# Side-chain changes in a minibinder against a probable Vibrio chorismate pyruvate-lyase

Target sequence: MNKSISLHLSDLCQVYWHKPDEFTYPNAESISWLQEMASLSQRLAQDCHQLKVKVINNQHVAFNSFRPIEHQGLPCEDYWVRDVVLCGDDQPWVIARTLIPLSMLENTPYDLAKLGNKPLGLTVFNNKHAKRDQLEVGYLSKEHPALLARRSRLWMDHHAMLVSEIFLPESPIYK

Starting binder sequence: MTLFEFLISALEDQGEQFKKNPEIYSIDNLAYMFKDFFEDDSLSEEQKKEFIELYEEIIKEIQ

Predicted starting complex, target first:
């Protein structure tokens, strides 16, 4: 891995985000993965014997620590930040950053700040009213083999969080 | 890259981010990360020893 996790995450602010129907996909497999409306972690788990979640960051972060593009579609307030790496069969596959507005954290019955190593999708998609919108796709960074990225709002009732996902080189999306 | 190599790199990166960006990264997250990585079932005893040595070095530099 030529770049650190933190550099990949910082590069999210430089992505040129496209609507899914306006993006030029590199192949049909990437369309399927990038447009997955259900749980990405459950889909990744189907391609390996063991999916592990490694927690990188899980804390309250002040609103002014982010540039506007990094929280597009969310209320302007402080966020709980959850950064994880999804590892399939001990290979790092996806870096995921979730921005959870503090108002959402305070007003949902699920303790999203204390998920630990549990995939976010298990909590969200067990709620029958969970929805995904504002799906956008793009390339992370302008150098080396360009990595694919996506982001979307994930709703629980009337509250949304922003989930950004960076597909690392060993991910199934590139096979 | 092996999972061990990835975990070592991730711990080093977080040690640097705490020093560089303390408003986004905290020492509590670093401790949680160490515990989570150290307890991974794919690590050998020698790899766990390397994790302990790295973590102690990072903490010493912060303090």
């Amino acid at each position: 891995m030529n770049k650190s996790i933190s550099l990949h995450l910082s590069d999210l602010c430089q992505v040129y985000w496209h609507k899914p129907d306006e993006f030029t996909y590199p192949n049909a497999e990437s369309i399927s993965w990038l447009q997955e409306m259900a749980s990405l972690s459950q889909r990744l788990a189907q391609d390996c014997h063991q999916l592990k979640v490694k927690v990188i960051n899980n804390q309250h972060v002040a609103f002014n620590s982010f540039r506007p593009i990094e929280h597009q579609g969310l209320p302007c307030e402080d966020y709980w930040v959850r950064d994880v790496v999804l590892c399939g069969d001990d290979q790092p596959w996806v870096i995921a950053r979730t921005l959870i507005p503090l108002s959402m954290l305070e007003n949902t019955p699920y303790d999203l700040a204390k998920l630990g190593n549990k995939p976010l999708g298990l909590t969200v998609f067990n709620n029958k009213h969970a929805k995904r919108d504002q799906l956008e796709v793009g390339y992370l960074s302008k150098e080396h083999p360009a990595l694919l990225a996506r982001r979307s709002r994930l709703w629980m009732d009337h509250h949304a969080m922003l989930v950004s996902e960076i597909f690392l080189p060993e991910s199934p999306i590139y096979k | 890259m092996t999972l061990f190599e990835f975990l070592i790199s991730a711990l080093e990166d977080q040690g640097e981010q705490f020093k560089k960006n303390p408003e986004i990264y905290s020492i509590d997250n670093l401790a949680y990360m160490f515990k989570d990585f150290f307890e991974d079932d794919s690590l050998s005893e020698e790899q766990k020893k390397e994790f302990i040595e790295l973590y102690e070095e990072i903490i010493k530099e912060i303090q």

All structures were computer models, and their effects on binding were predicted rather than measured.

## The binder's helical faces

Step 1 introduced L3F in the binder's first helix, where leucine rested against target D90. The change was predicted to destabilize the complex severely. No reliable binding pose emerged, perhaps because a rigid aromatic ring could not fit where leucine had.

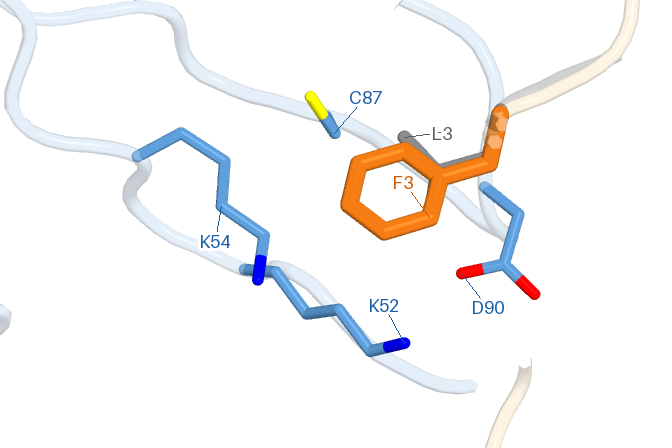
L3F overlaid on the earlier pose near target K52, K54, C87 and D90, with the old side chain gray, the new one orange and target residues blue. Each close-up shows one of several predicted models, with close polar atoms joined by dashes; a bond that most other predictions lack is treated as absent in the text.

Step 2 tested Y32E in the binder's second helix, replacing a tyrosine that lay against target V55. The predicted effect was strongly negative, and the variant could not be placed with confidence. Glutamate probably made a poor substitute for an aromatic ring covering a nonpolar side chain.

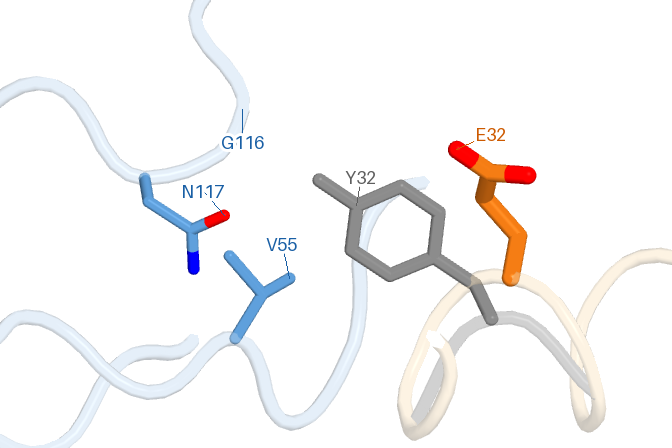
Y32E overlaid on the earlier pose near target V55, G116 and N117.

Binder Q17, which touched and hydrogen-bonded to target S6, became leucine in step 3. Q17L was predicted to weaken binding greatly and left the pose uncertain. Leucine has no polar side-chain atoms, so losing the bond to S6 was a likely cause.

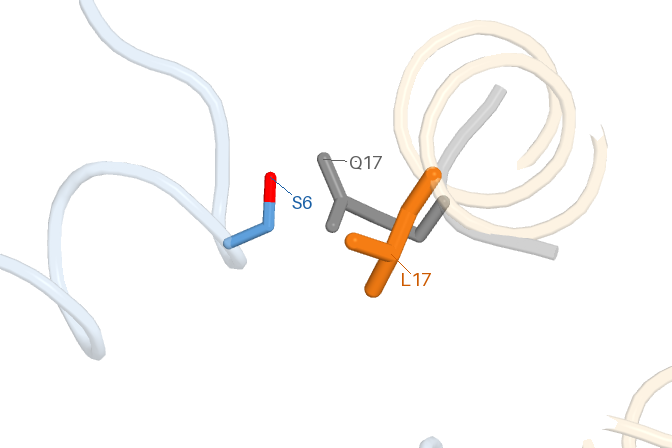
Q17L overlaid on the earlier pose near target S6.

## The loop beside target Q59 and the first helix

Step 4 made E23Y at a binder loop position that only grazed target Q59, V61 and S65. The complex was predicted to be much less stable, with no dependable pose. The faint original contacts did not explain so large an effect.

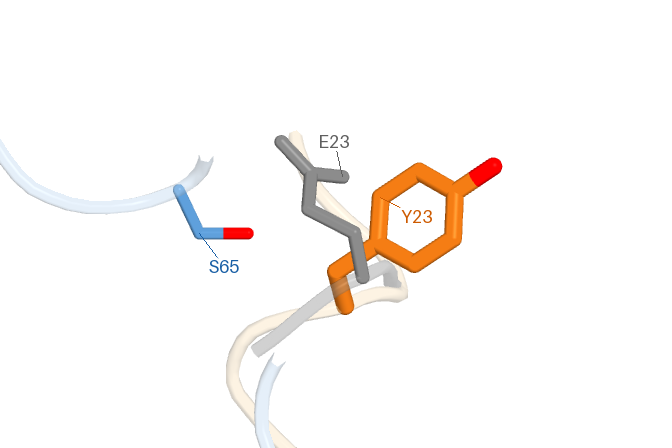
E23Y overlaid on the earlier pose near target S65.

In step 5, S26T altered a binder serine that hydrogen-bonded to target Q59 through both backbone and side chain. The predicted effect was negative. Threonine scarcely reached Q59, although binder M1 gained a contact with target N2. The hydroxyl was retained, but the added methyl group may have disturbed the geometry the bonds required.

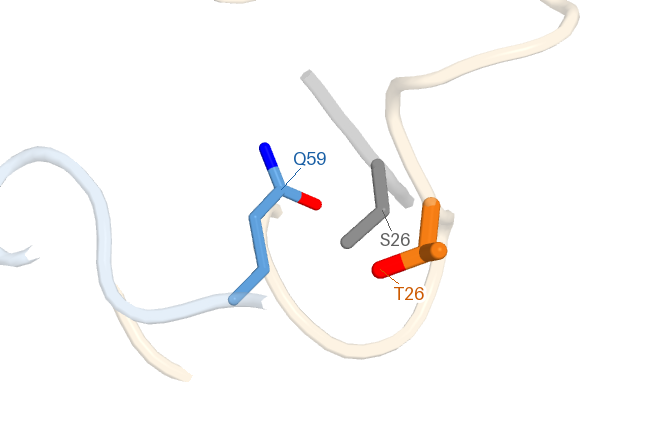
S26T beside target Q59.

Step 6, A10G, removed a methyl group in the binder's first helix that lightly touched target I5 and I56. This was predicted to weaken binding. Glycine kept only a marginal contact with I5, and its flexibility may also have made the helix less stable.

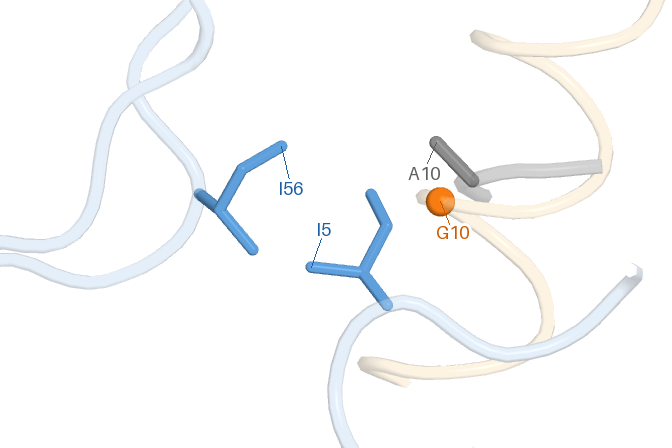
A10G near target I5 and I56.

Step 7 returned to the binder leucine against target D90 with L3I. The change was predicted to destabilize the complex, though less than phenylalanine had. Isoleucine still met D90, so the contacts gave no clear explanation. Both substitutions suggested that leucine's shape mattered beyond its hydrophobicity.

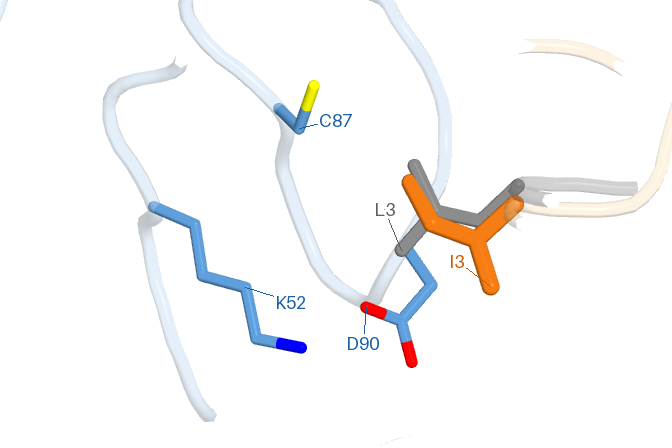
L3I near target K52, C87 and D90.

Step 8 combined I24V and L30I. Binder I24 lay against target V61 and made backbone hydrogen bonds to target N57 and Q59, while binder L30, in the second helix, had no persistent target contact. The pair was predicted to strengthen binding and was carried forward as the best design so far. V24 kept the V61 contact without those backbone bonds, and I30 made no lasting contact. The contacts did not account for the gain, and neither change could be credited alone.

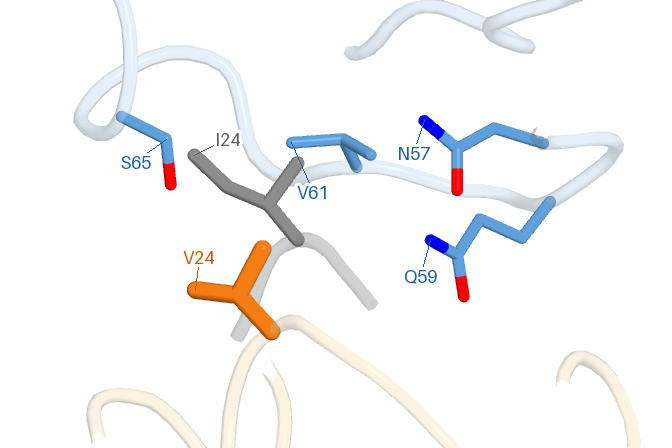
I24V near target N57, Q59, V61 and S65.

Step 9 paired M1A with V24E. Binder M1 had no stable partner on the target, whereas V24 sat against target V61. The predicted effect was strongly negative, and no convincing pose was found. Placing a charge beside a nonpolar valine was a plausible cause, although M1A was not tested separately.

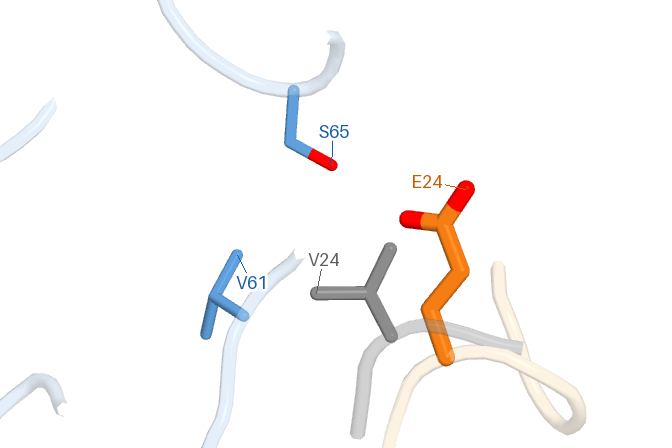
V24E overlaid on the earlier pose near target V61 and S65.

## The second helix and the flanking polar sites

Step 10 made N29D and D36N. Binder N29 hydrogen-bonded to target N57 and the backbone of target I56 and N58, while binder D36 bonded to target N117 and the backbone of target V55. Together the changes were predicted to weaken binding sharply. D29 merely brushed target Q59, and N36 kept only the N117 bond. Aspartate lacks asparagine's donor group, which may have undone the network at position 29, but the two effects were not separated.

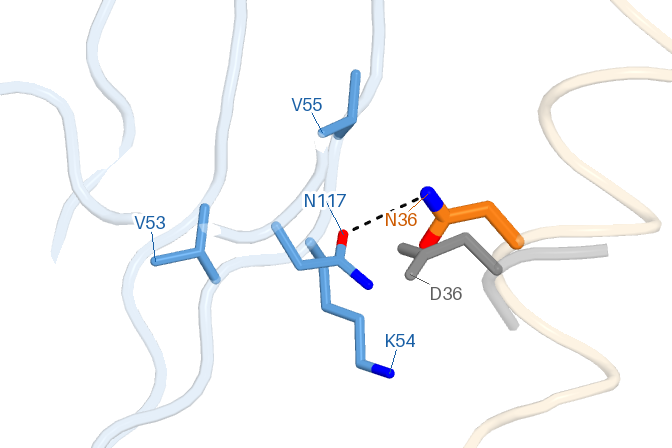
D36N near target V53, K54, V55 and N117.

In step 11, F37Y added a hydroxyl to the binder ring that rested on target K54. The change was predicted to destabilize the complex greatly, and the model gave no trustworthy pose. The extra polar group may have been hard to accommodate without shifting the helix.

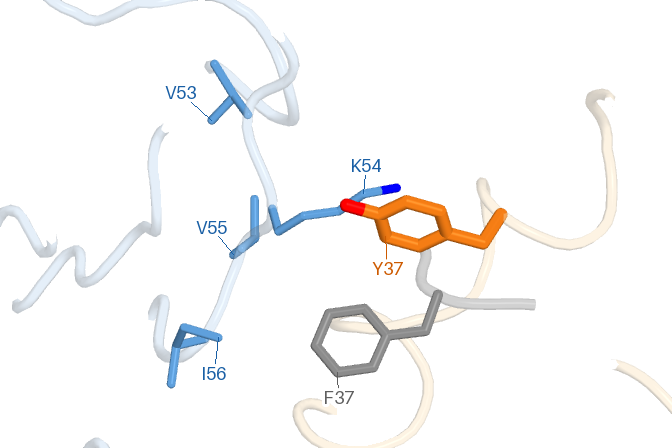
F37Y overlaid on the earlier pose near target V53, K54, V55 and I56.

Step 12 combined D13F with V24I. Binder D13, in the first helix, touched target S4 and hydrogen-bonded to it and to both the side chain and backbone of target S6; binder V24 contacted target V61. Predicted binding was far weaker, with the pose unresolved. Since the starting design had accommodated I24, phenylalanine's inability to bond to the serines was the likelier cause.

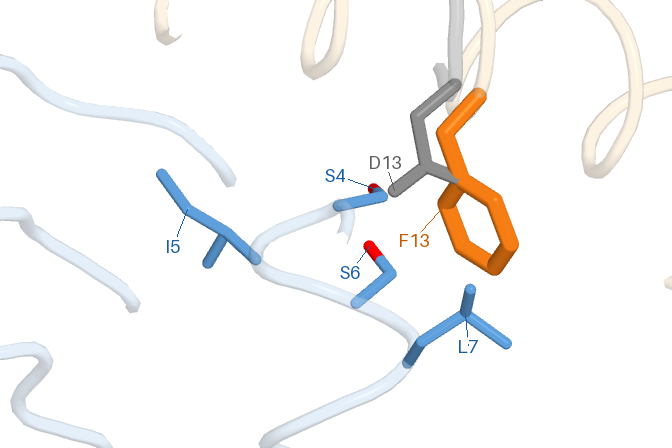
D13F near target S4, I5, S6 and L7.

Step 13 changed the binder loop after the second helix with D40G and D41E. D40 formed salt bridges with target K52 and K54 but lay close to the like-charged target D90, and D41 paired with K52. The predicted effect was negative. G40 hardly touched K54, while E41 bridged both lysines and itself approached D90. Binder Q14 and N29 gained packing against target I56 and N57, respectively. A single glutamate apparently could not replace the aspartate pair, though a more flexible loop might also have contributed.

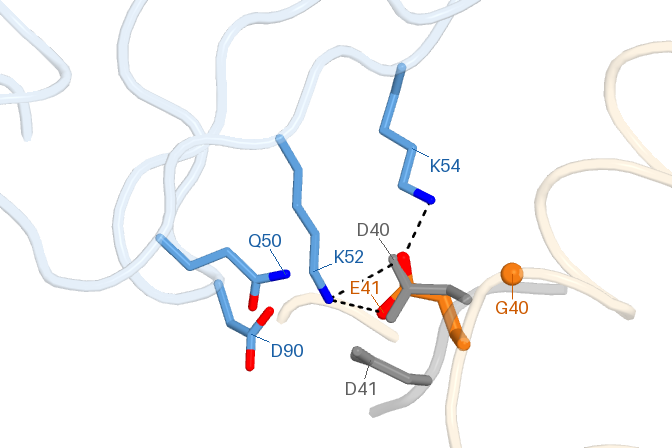
D40G and D41E near target Q50, K52, K54 and D90.

Step 14 tested D36T, replacing the binder aspartate that bonded to target N117 and the V55 backbone. It was predicted to stabilize the complex and joined I24V and L30I in the best design so far. Threonine only skimmed target K54, V55 and N117, but binder N29 now rested against target Q59, and binder D40 no longer crowded target D90. A small repositioning that eased this repulsion may have outweighed the lost hydrogen bonds.

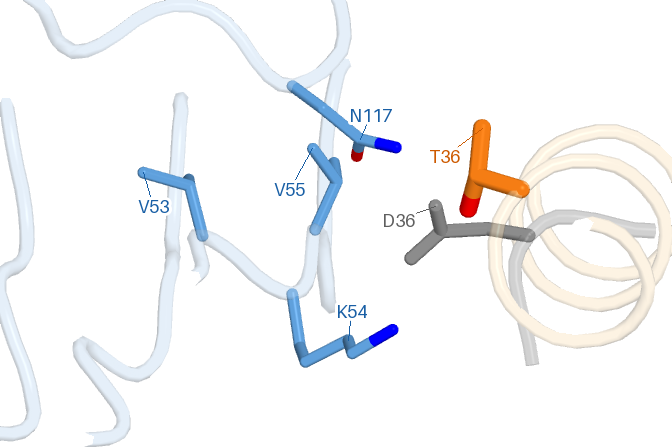
D36T near target V53, K54, V55 and N117.

## Around target S6 and the K54 strand

Step 15 made T2S and D13Y. Binder T2 had no regular target contact, and D13 bonded to target S4 and S6. The pair was predicted to weaken binding substantially. Binder S2 grazed target P92, and Y13 lay against target S6 without the aspartate's bonds. Binder Q17 lost S6, and binder Q14 traded its bond to target N57 for one to the I56 backbone. New packing by binder F37 and D40 on target I56 and K54 apparently did not offset the disruption around the serines.

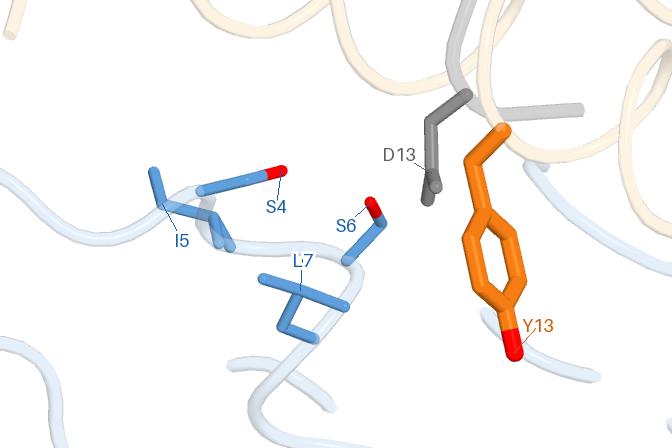
D13Y near target S4, I5, S6 and L7.

In step 16, T2S accompanied T36D, which restored aspartate where binder threonine had lightly contacted target K54, V55 and N117. The predicted effect was negative. Binder S2 had no steady contact, and D36 regained its bond to N117. However, binder D40 again approached target D90, and binder N29 lost its packing on target Q59. This mirrored step 14 and pointed to position 36 as the probable cause.

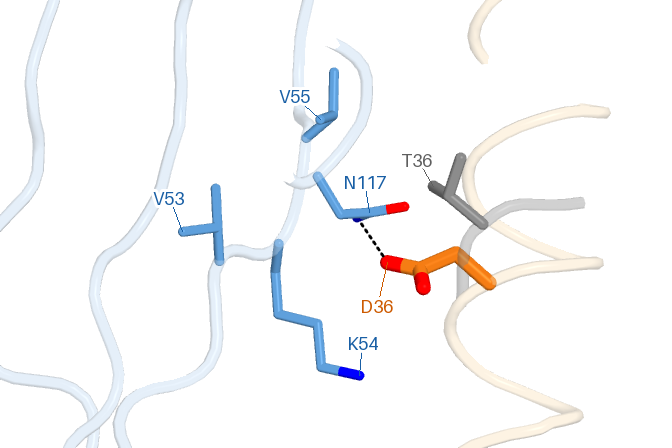
T36D near target V53, K54, V55 and N117.

Step 17 applied D13Y alone to the binder aspartate that bonded to target S4 and S6. The complex was predicted to be strongly destabilized, so the loss in step 15 had not required T2S. Y13 again simply lay against S6, binder Q17 lost S6, and binder Q14 lost its bond to target N57. Binder F6 reached target I95, while binder D40 moved against target K54 and near D90. The bulky ring probably displaced neighboring polar contacts as well as removing the aspartate's own.

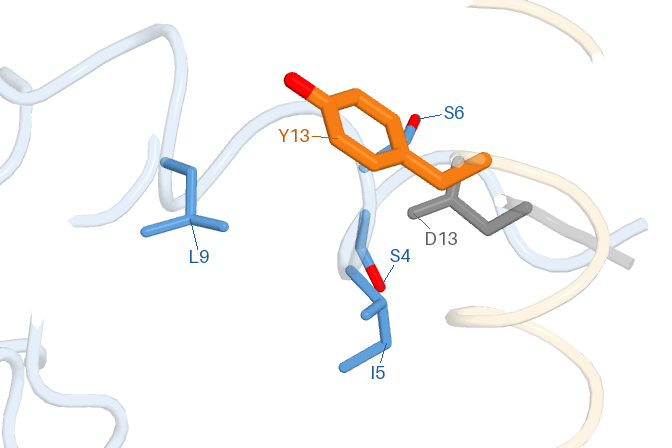
D13Y near target S4, I5, S6 and L9.

Step 18 combined F37Y, at the binder ring on target K54, with I52T, at a position in the binder's third helix with no sustained target contact. The predicted effect was strongly negative. Y37 contacted target K54 and V55 and bonded to the V55 backbone, while T52 gained no partner. Binder L3 and F6 found new contacts, but binder L7 left K54, Q14 lost its bond to target N57, and Q17 lost its packing on target S6. Given step 11, the tyrosine may have sufficed to unsettle the interface.

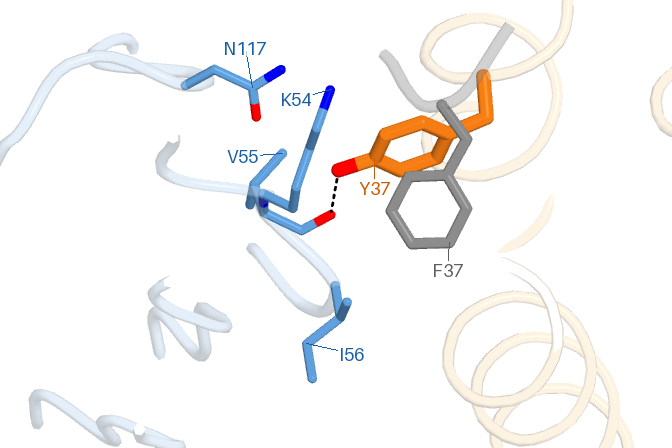
F37Y near target K54, V55, I56 and N117.

Step 19 paired S9L with D13Y. Binder S9 had no consistent target contact, while D13 bonded to target S4 and S6. The changes were predicted to weaken binding greatly. Binder L9 brushed target I5 and L7, and Y13 lay against target I5, S6 and L7. Binder M1 bonded through its backbone to target E170, and binder L3 reached target K54 and C87. Yet the hydrogen bonds from binder positions 13, 14 and 17 were again lost, suggesting that broader packing could not replace them.

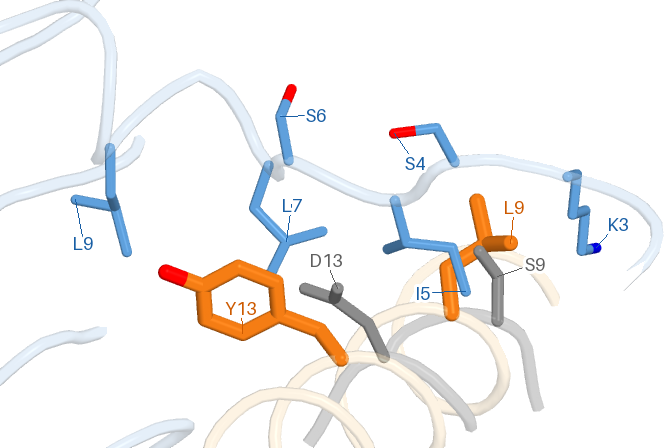
S9L and D13Y near target K3, S4, I5, S6, L7 and L9.

## The interface as a whole

The best design overall came from step 14 and carried I24V, L30I and D36T. It was predicted to bind much more strongly than the starting design, with a confidently modelled interface.

Final binder sequence: MTLFEFLISALEDQGEQFKKNPEVYSIDNIAYMFKTFFEDDSLSEEQKKEFIELYEEIIKEIQ

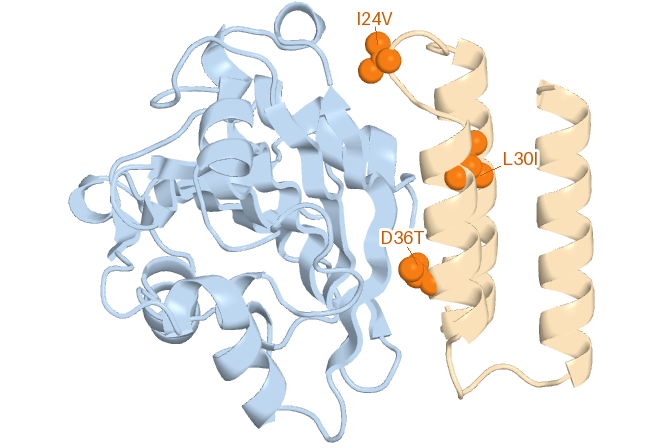
The whole final complex, with the target pale blue, the binder pale orange and side chains that differ from the start as orange spheres.

The predictions favored precisely shaped polar groups at the target's hydrogen-bonding sites: binder D13 and Q17 at target S4 and S6, binder S26 at target Q59, and binder N29 along target I56 to N58. Acidic residues at binder positions 40 and 41 suited target K52 and K54, preferably kept clear of target D90. At binder position 36, neutral threonine was preferred to aspartate despite its lighter contacts.

For packing, the predictions favored leucine at binder position 3, alanine at 10, tyrosine at 32 against target V55, and phenylalanine at 37 against target K54. Valine at 24 was favored together with isoleucine at 30. Binder F6, L7 and M33 also supplied nonpolar contacts, against target I5, V85, P92, K54 and I56, but were never varied.

The models argued against aromatic rings at binder positions 3, 13 and 23, leucine at 17, glutamate at 32 and a hydroxyl on the ring at 37. Acidic residues at 24 and 29 were also disfavored, though only in paired changes. Overall, the predictions favored preserving the existing polar network over adding bulk to gain contacts.